# Nanobody variants against a Fido domain-containing protein from Methanothrix thermoacetophila

Target: MTRYKITAEMIIEIHDLLGPDLEIQGIRDKGTLDYLVERINKERDVFKRAAWALYLADQHPFWDGQKRTAFYLADMILRADGSTYMKSKIRSYRC

Starting nanobody (numbered sequentially, like the target): QVQLAETGGGLVQPGGARTLSCAASESDVPISVMGWYRQAPGKPRELVAEILRAGYTIYGDSLKGRFTISRDNAANTVNLQMNNLAPEDTALYYCNAKLFLRDGDEEYWGQGTQVTVSS

In silico complex, binder last:
């Protein structure tokens, strides 16, 4: 069981659930995805973990849909931490 | 428009167990994520658990493995099995549903069901 541990499979499902916007589906670079998962899971600070999740958008592990996937993953990390988080902080990371 | 109906709340003794259920009304688009949040008096609402359509689960860090979420996609229901309940689990528990749409996301909440843990 991985409460704060993120898996590649979880990220892939989030990406698949965003499917109506995808023009090309699937993983472009599994190695990059696995690397990002490792970095997120090693980081202890919740805001830095969320920042690593947002970095997914720049690294393009998928053919399409990186930004929505990255945003949802970062939001999920903050919600799972058990602290209150306003969506406005996630929007500031997007800029 | 998705409507959510929670059941299963009530009074329970410390160490006890309880199952919450939430039924979602039928929608044209499959519900992407279902979950449970809770809010105790004077505290912010916090994630308890959520479950994606394929069954992947996320739990709030404070639960220490005592809760289990499951969903039945055909019935549009989500359940929360709560074990070894303690007074700090006393809260109003809300069902939540998220739909991922092309134009953005939609989020729906139930009215909440109260769980009270007292000795």
């Amino acid at each position: 069981m991985t409460r704060y541990k993120i898996t590649a499979e979880m990220i892939i499902e989030i990406h698949d659930l965003l499917g109506p916007d995808l023009e090309i589906q699937g993983i472009r670079d599994k190695g990059t995805l696995d690397y990002l998962v490792e970095r997120i899971n090693k980081e202890r600070d919740v805001f830095k973990r969320a920042a690593w999740a947002l970095y997914l958008a720049d690294q393009h592990p998928f053919w399409d849909g990186q930004k929505r996937t990255a945003f949802y993953l970062a939001d999920m990390i903050l919600r799972a931490d058990g602290s209150t988080y306003m969506k406005s902080k996630i929007r500031s990371y997007r800029c | 428009q998705v409507q959510l109906a929670e059941t299963g709340g009530g009074l329970v003794q410390p160490g006890g167990a309880r199952t919450l259920s939430c039924a979602a009304s039928e929608s044209d688009v499959p519900i992407s994520v279902m979950g449970w949040y809770r809010q105790a008096p004077g505290k912010p609402r916090e994630l308890v658990a959520e479950i994606l359509r394929a069954g992947y689960t996320i739990y709030g860090d404070s639960l220490k493995g005592r809760f289990t979420i499951s969903r039945d996609n055909a019935a549009n229901t989500v359940n929360l099995q709560m074990n070894n309940l303690a007074p700090e689990d006393t809260a109003l528990y809300y069902c939540n549903a998220k739909l991922f749409l092309r134009d953005g996301d939609e989020e729906y909440w139930g009215q909440g069901t109260q769980v009270t843990v007292s000795s």

All structures and effects on binding described here came from computation, not experiment.

## p.Leu52Val

The edit p.Leu52Val was predicted to diminish binding sharply. In CDR2, Leu52 had rested against target Glu13 and Leu17, but with valine no reliable complex emerged. The shorter, β-branched side chain may have been unable to reach this helical surface.

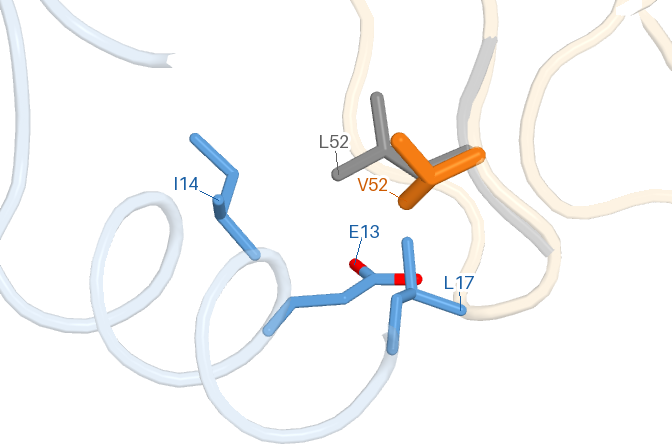
Edit p.Leu52Val, overlaid on the earlier pose, with the old side chain gray, the new one orange and target Glu13, Ile14 and Leu17 blue. These views use one predicted model apiece and draw its polar contacts as dashes; the description keeps to bonds found in a majority of the models.

## p.Thr57Ser + p.Tyr59Val

Predicted affinity was higher with p.Thr57Ser + p.Tyr59Val, which became the incumbent. Both CDR2 positions remained marginal: residue 57 still grazed target Met10, while residue 59 brushed target Ala80 and now Tyr4. Nearby, binder Ile58 and Asp61 gained packing against target Ala80, and binder Lys64 against target Tyr4. Smaller side chains perhaps let these neighbors settle closer, though neither edit was tested alone.

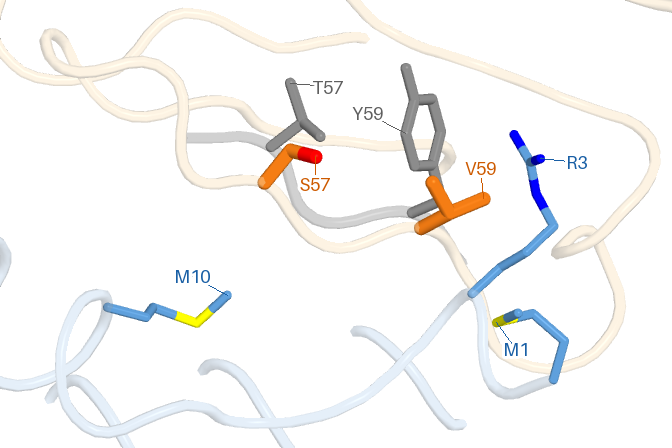
Edits p.Thr57Ser + p.Tyr59Val, with target Met1, Arg3 and Met10.

## p.Tyr56Asn

The CDR2 edit p.Tyr56Asn was predicted to boost binding and was carried forward. Tyrosine had lain against target Glu9, Met10 and Glu13. Asparagine still touched the first two and hydrogen-bonded to Glu13, while binder Asp61 gained contact with target Arg3. A compact, neutral amide apparently suited this acidic patch.

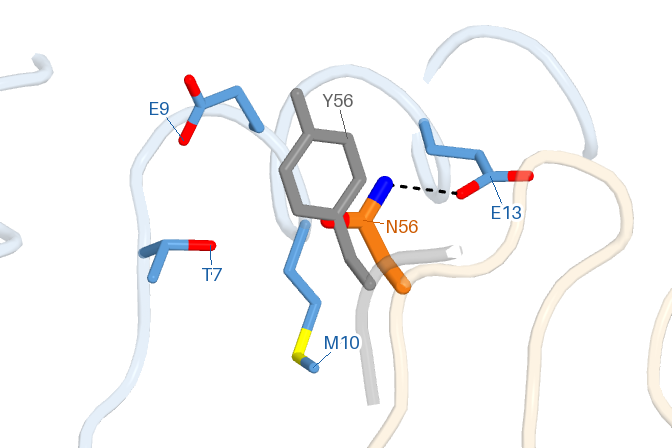
Edit p.Tyr56Asn, with target Thr7, Glu9, Met10 and Glu13.

## p.Glu50Asp

With p.Glu50Asp, predicted affinity was lower than the incumbent's. Glu50 of CDR2 had formed a hydrogen bond to target Tyr72 and a salt bridge with target Arg79. Aspartate merely skimmed Tyr72, and the nanobody shifted, losing backbone hydrogen bonds to target Tyr4 and Ala80. The carboxylate, one methylene closer to its own backbone, probably fell short of its partners.

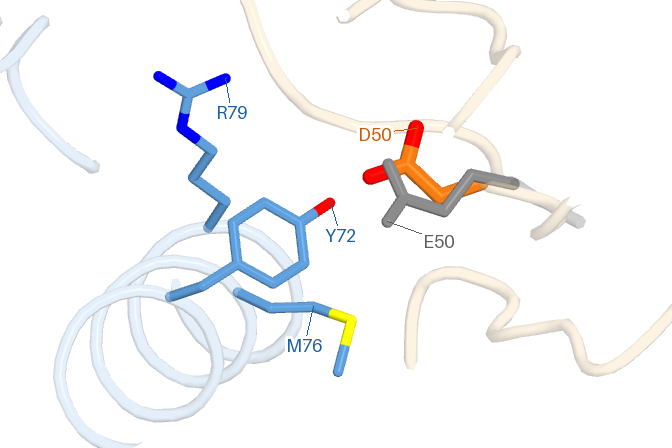
Edit p.Glu50Asp, with target Tyr72, Met76 and Arg79.

## p.Ala54Lys + p.Val59Tyr

The CDR2 pair p.Ala54Lys + p.Val59Tyr left predicted affinity essentially unchanged and was not kept. Lysine preserved alanine's packing and backbone hydrogen bond with target Glu13 without adding a salt bridge. The restored Tyr59 leaned on target Tyr4, but binder Asp61 lost its hydrogen bond to that residue's backbone. Small gains and losses may have cancelled.

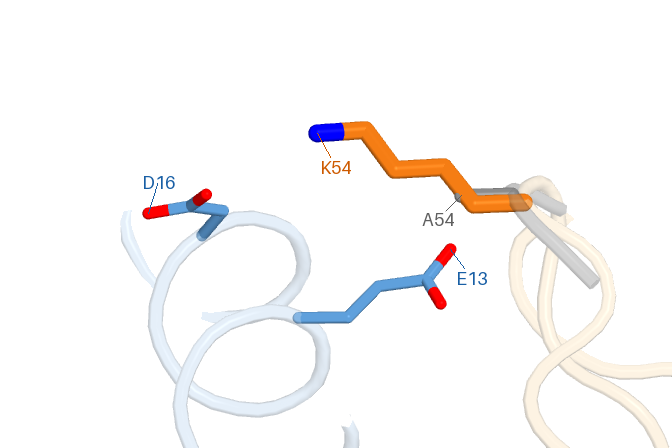
Edit p.Ala54Lys, with target Glu13 and Asp16.

## p.Asn56Asp

Introducing p.Asn56Asp was predicted to diminish binding. Aspartate still touched target Met10, but the hydrogen bond to target Glu13 gave way to a close approach of negative charges. Since the two side chains are nearly identical in shape, repulsion and the missing donor were the likely causes.

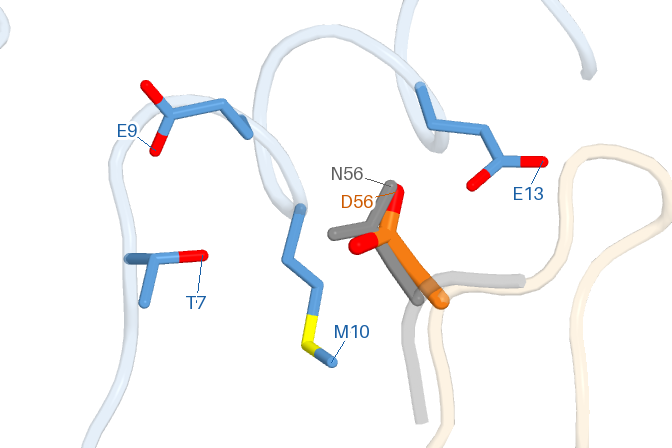
Edit p.Asn56Asp, with target Thr7, Glu9, Met10 and Glu13.

## p.Phe100Leu + p.Arg102Val

Predicted affinity was much lower for the CDR3 variant p.Phe100Leu + p.Arg102Val. Phe100 had spanned target Leu17, Leu18 and Tyr72, whereas leucine missed Leu18. Val102 stayed against target Asp21 but could not reproduce arginine's salt bridge. Either poorer hydrophobic coverage or the lost charge pair could have been responsible.

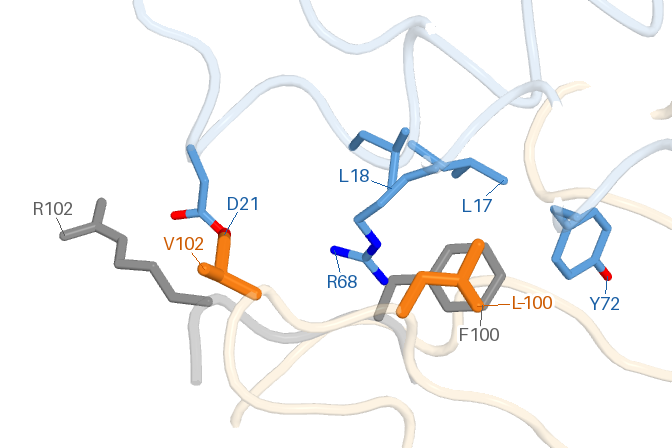
Edits p.Phe100Leu + p.Arg102Val, with target Leu17, Leu18, Asp21, Arg68 and Tyr72.

## p.Leu52His

The edit p.Leu52His was predicted to diminish binding severely. Leucine's contacts with target Glu13 and Leu17 were replaced by no dependable binding geometry. A flat, polar ring evidently served no better than valine, suggesting a need for both leucine's shape and its hydrophobicity.

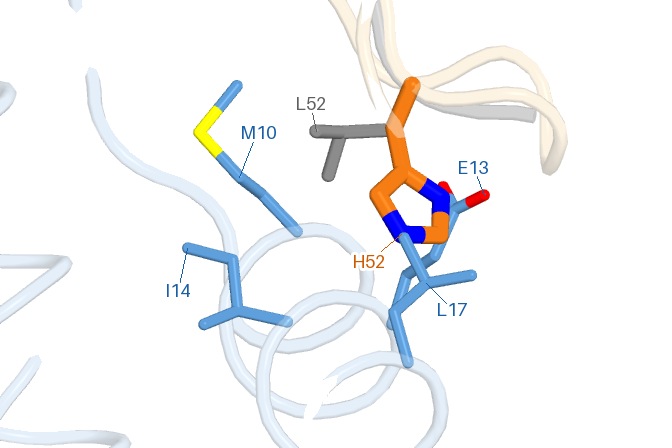
Edit p.Leu52His, overlaid on the earlier pose, with target Met10, Glu13, Ile14 and Leu17.

## p.Ala54Arg + p.Leu101Ser + p.Gly104Ser + p.Glu107Phe

Together, p.Ala54Arg + p.Leu101Ser + p.Gly104Ser + p.Glu107Phe were predicted to boost binding, giving a new incumbent. Arg54 kept alanine's contacts with target Glu13 and added a salt bridge to target Asp16.

In CDR3, residue 101 exchanged a faint contact with target Arg68 for a backbone hydrogen bond to target Arg94, which Ser104 also grazed. Phe107 lay against target Arg91 and Tyr93, where glutamate had made no lasting contact. Binder Phe100 and Asp105 also reached target Tyr93 and Ser92, respectively. Engaging this terminal loop plausibly helped, but no single edit could be credited.

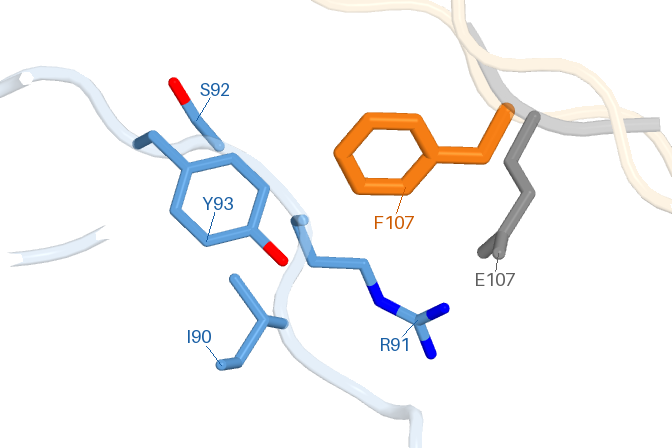
Edit p.Glu107Phe, with target Ile90, Arg91, Ser92 and Tyr93.

## p.Val33Leu + p.Leu52Tyr

Against the new incumbent, p.Val33Leu + p.Leu52Tyr had far lower predicted affinity. Val33 of CDR1 had lightly touched target Leu17 and Tyr72, with binder Leu52 also against Leu17. The enlarged pair could not be placed reliably on the target. The earlier replacements of Leu52 made tyrosine the likelier cause, though Leu33 may have added crowding.

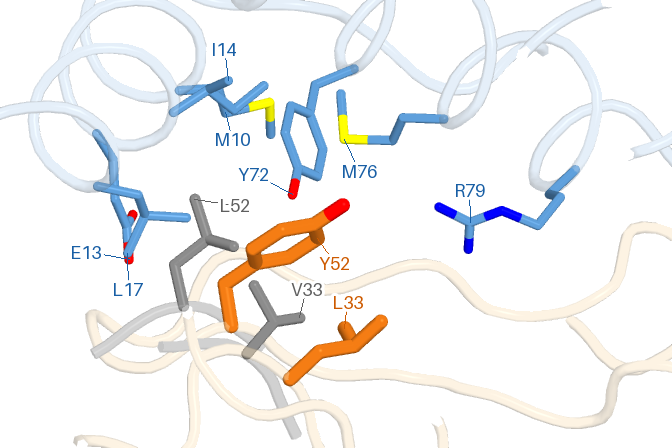
Edits p.Val33Leu + p.Leu52Tyr, with target residues including Glu13, Ile14, Leu17 and Tyr72.

## p.Asp105Ala

For p.Asp105Ala, predicted affinity was lower. In CDR3, Asp105 had formed salt bridges with target Arg68 and Arg94, and hydrogen bonds to target Ser92 and the Tyr93 backbone. Alanine sustained none of these, and binder Phe100 and Phe107 lost their hold on the terminal loop. The carboxylate seemed to organize this basic region for its aromatic neighbors.

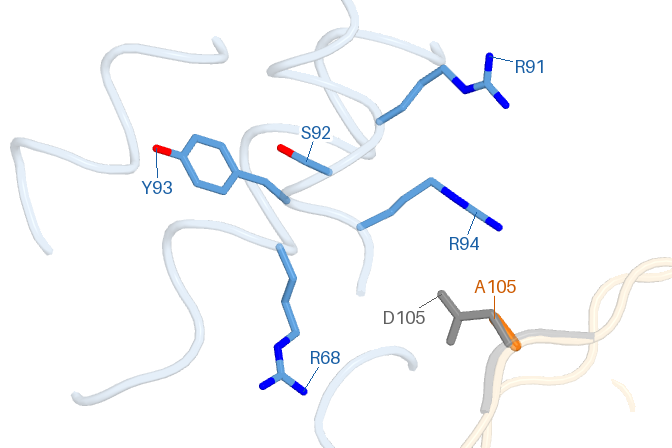
Edit p.Asp105Ala, with target Arg68, Arg91, Ser92, Tyr93 and Arg94.

## p.Glu50Gln

The edit p.Glu50Gln was predicted to diminish binding greatly. Glutamine lost glutamate's bonds to target Tyr72 and Arg79 and only brushed target Met76. The pose moved, breaking binder Tyr37's hydrogen bond to Arg79. Aspartate had kept the charge and glutamine the length, so the site appeared to require both.

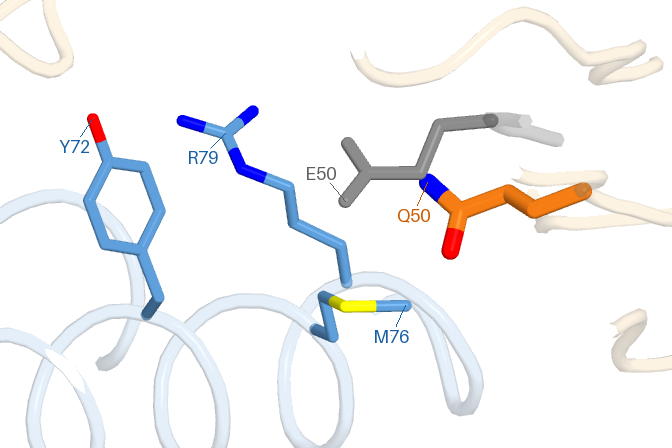
Edit p.Glu50Gln, with target Tyr72, Met76 and Arg79.

## p.Phe100Lys

Predicted affinity was far lower with p.Phe100Lys. Phenylalanine had nestled among target Leu17, Leu18, Tyr72 and Tyr93, whereas lysine made only glancing contact with target Asp16 and Leu17. Binder Asp105 also let go of target Ser92. A flexible, charged chain was probably a poor occupant for this hydrophobic site.

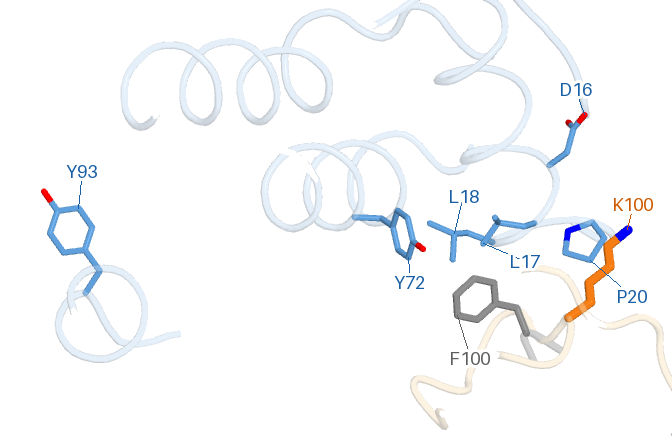
Edit p.Phe100Lys, with target residues including Leu17, Leu18, Tyr72 and Tyr93.

## p.Asp103Glu

Predicted binding was about the same after p.Asp103Glu, and the incumbent stood. The CDR3 aspartate had scarcely reached target Arg94, and glutamate found no steady partner. Lengthening so peripheral a side chain apparently mattered little.

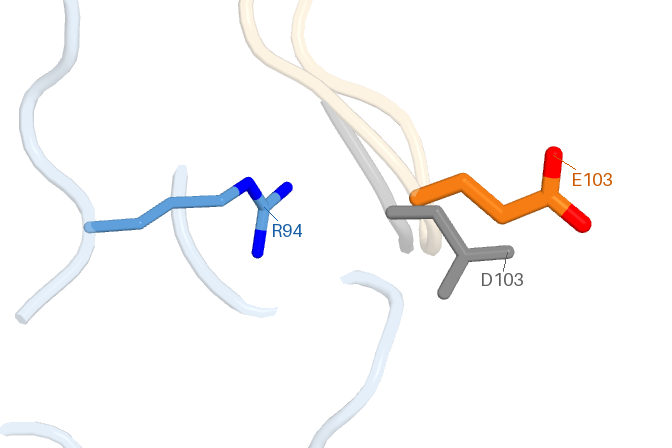
Edit p.Asp103Glu, with target Arg94.

## p.Ser104Lys

The edit p.Ser104Lys made no appreciable difference to predicted affinity and was not adopted. Like serine, lysine only skirted target Arg94. This CDR3 position presumably left enough room for the positive charges to stay apart.

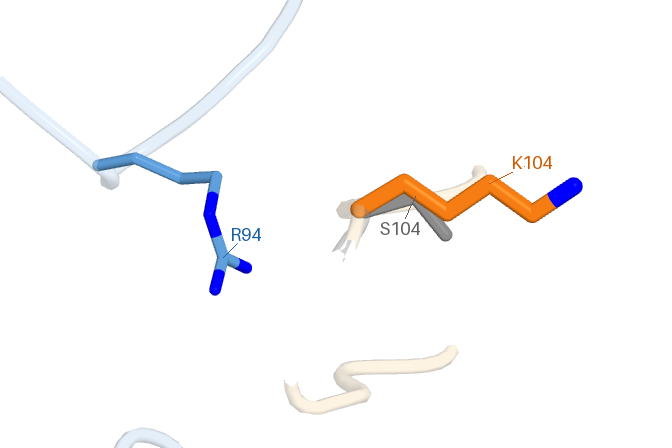
Edit p.Ser104Lys, with target Arg94.

## p.Asn56Tyr

The reversion p.Asn56Tyr was predicted to diminish binding markedly. Tyrosine lay against target Glu9 and Glu13 but lacked asparagine's hydrogen bond to Glu13 and its contact with target Met10. Binder Asp61 and Lys64 lost their polar bonds to target Arg3, suggesting that the bulky ring also disturbed the framework's fit.

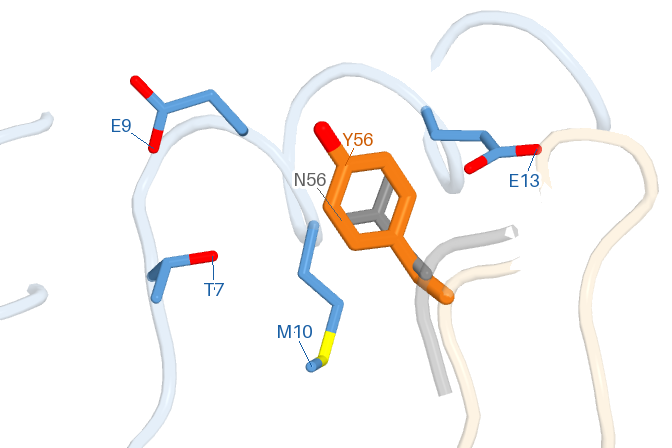
Edit p.Asn56Tyr, with target Thr7, Glu9, Met10 and Glu13.

## p.Ser32Leu

With p.Ser32Leu in CDR1, predicted affinity was substantially lower. Serine had touched target Leu17, and leucine reached target Ile14 as well. The nanobody shifted, however, separating binder Leu47, Arg53 and Phe100 from target Ala80, Leu17 and Tyr93, respectively. The extra bulk seemed to cost more packing elsewhere than it supplied locally.

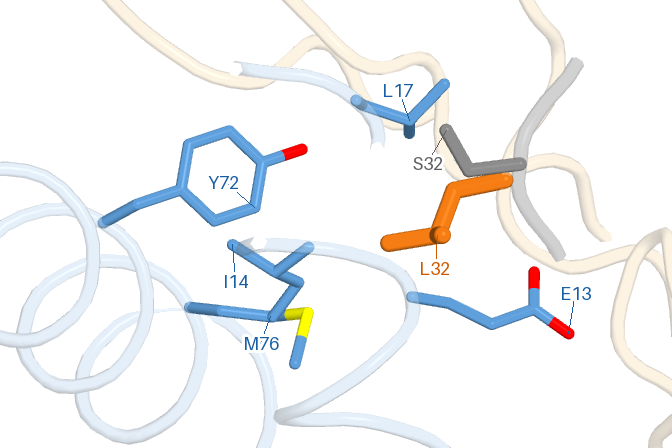
Edit p.Ser32Leu, with the old binder overlaid on the new pose beside target Glu13, Ile14, Leu17, Tyr72 and Met76.

## p.Asn56Thr

The edit p.Asn56Thr was predicted to diminish binding strongly. Threonine retained both the contact with target Met10 and the hydrogen bond to target Glu13, so its own contacts did not explain the result. Binder Arg53 and Lys64 lost hydrogen bonds to target Glu13 and Arg3, respectively, perhaps because β-branching altered the loop.

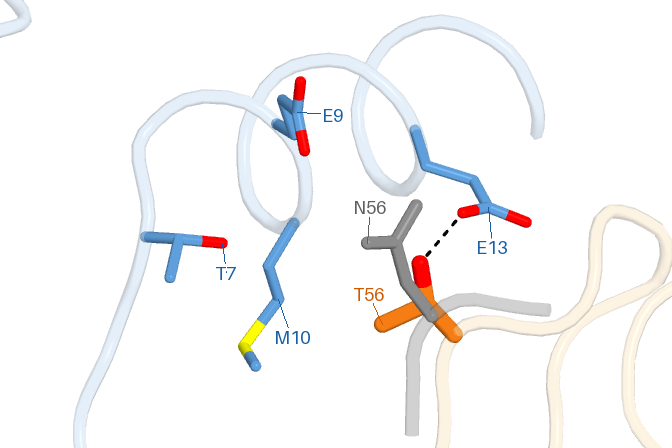
Edit p.Asn56Thr, with target Thr7, Glu9, Met10 and Glu13.

## The final design

The best design carried p.Ala54Arg + p.Tyr56Asn + p.Thr57Ser + p.Tyr59Val + p.Leu101Ser + p.Gly104Ser + p.Glu107Phe. Its interface was modelled with confidence, and its predicted affinity was far higher than the starting nanobody's.

Final sequence: QVQLAETGGGLVQPGGARTLSCAASESDVPISVMGWYRQAPGKPRELVAEILRRGNSIVGDSLKGRFTISRDNAANTVNLQMNNLAPEDTALYYCNAKLFSRDSDEFYWGQGTQVTVSS

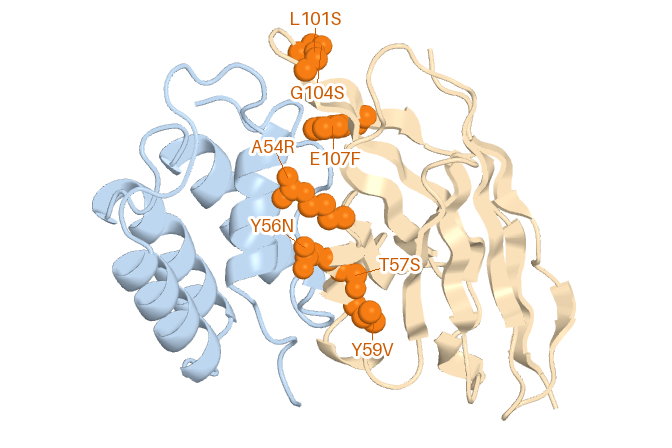
The final complex, with the target pale blue, the binder pale orange and side chains differing from the start as orange spheres.

## What the target wanted from a binder

Around target Leu17, the predictions favored closely matched side chains on the binder: leucine at 52, a small serine at 32 and phenylalanine at 100, whose ring also reached target Leu18, Tyr72 and Tyr93.

They also favored precisely placed polar groups. Binder Glu50 offered the charge and reach for target Arg79 and Tyr72, and binder Asp105 linked target Arg68 to the terminal loop. Beside target Glu13, asparagine was the best residue tried at binder position 56, where a hydrogen bond alone was not enough.

Binder Arg54 against target Asp16, Phe107 against target Arg91 and Tyr93, and the smaller residues at 57 and 59 were favored only as parts of combined edits. Binder positions 103 and 104 tolerated the changes tried.

The predictions argued against replacing binder Leu52, enlarging Ser32, shortening or neutralizing Glu50, removing the carboxylate of Asp105, putting lysine at 100, or placing an acidic, bulky or β-branched residue at 56.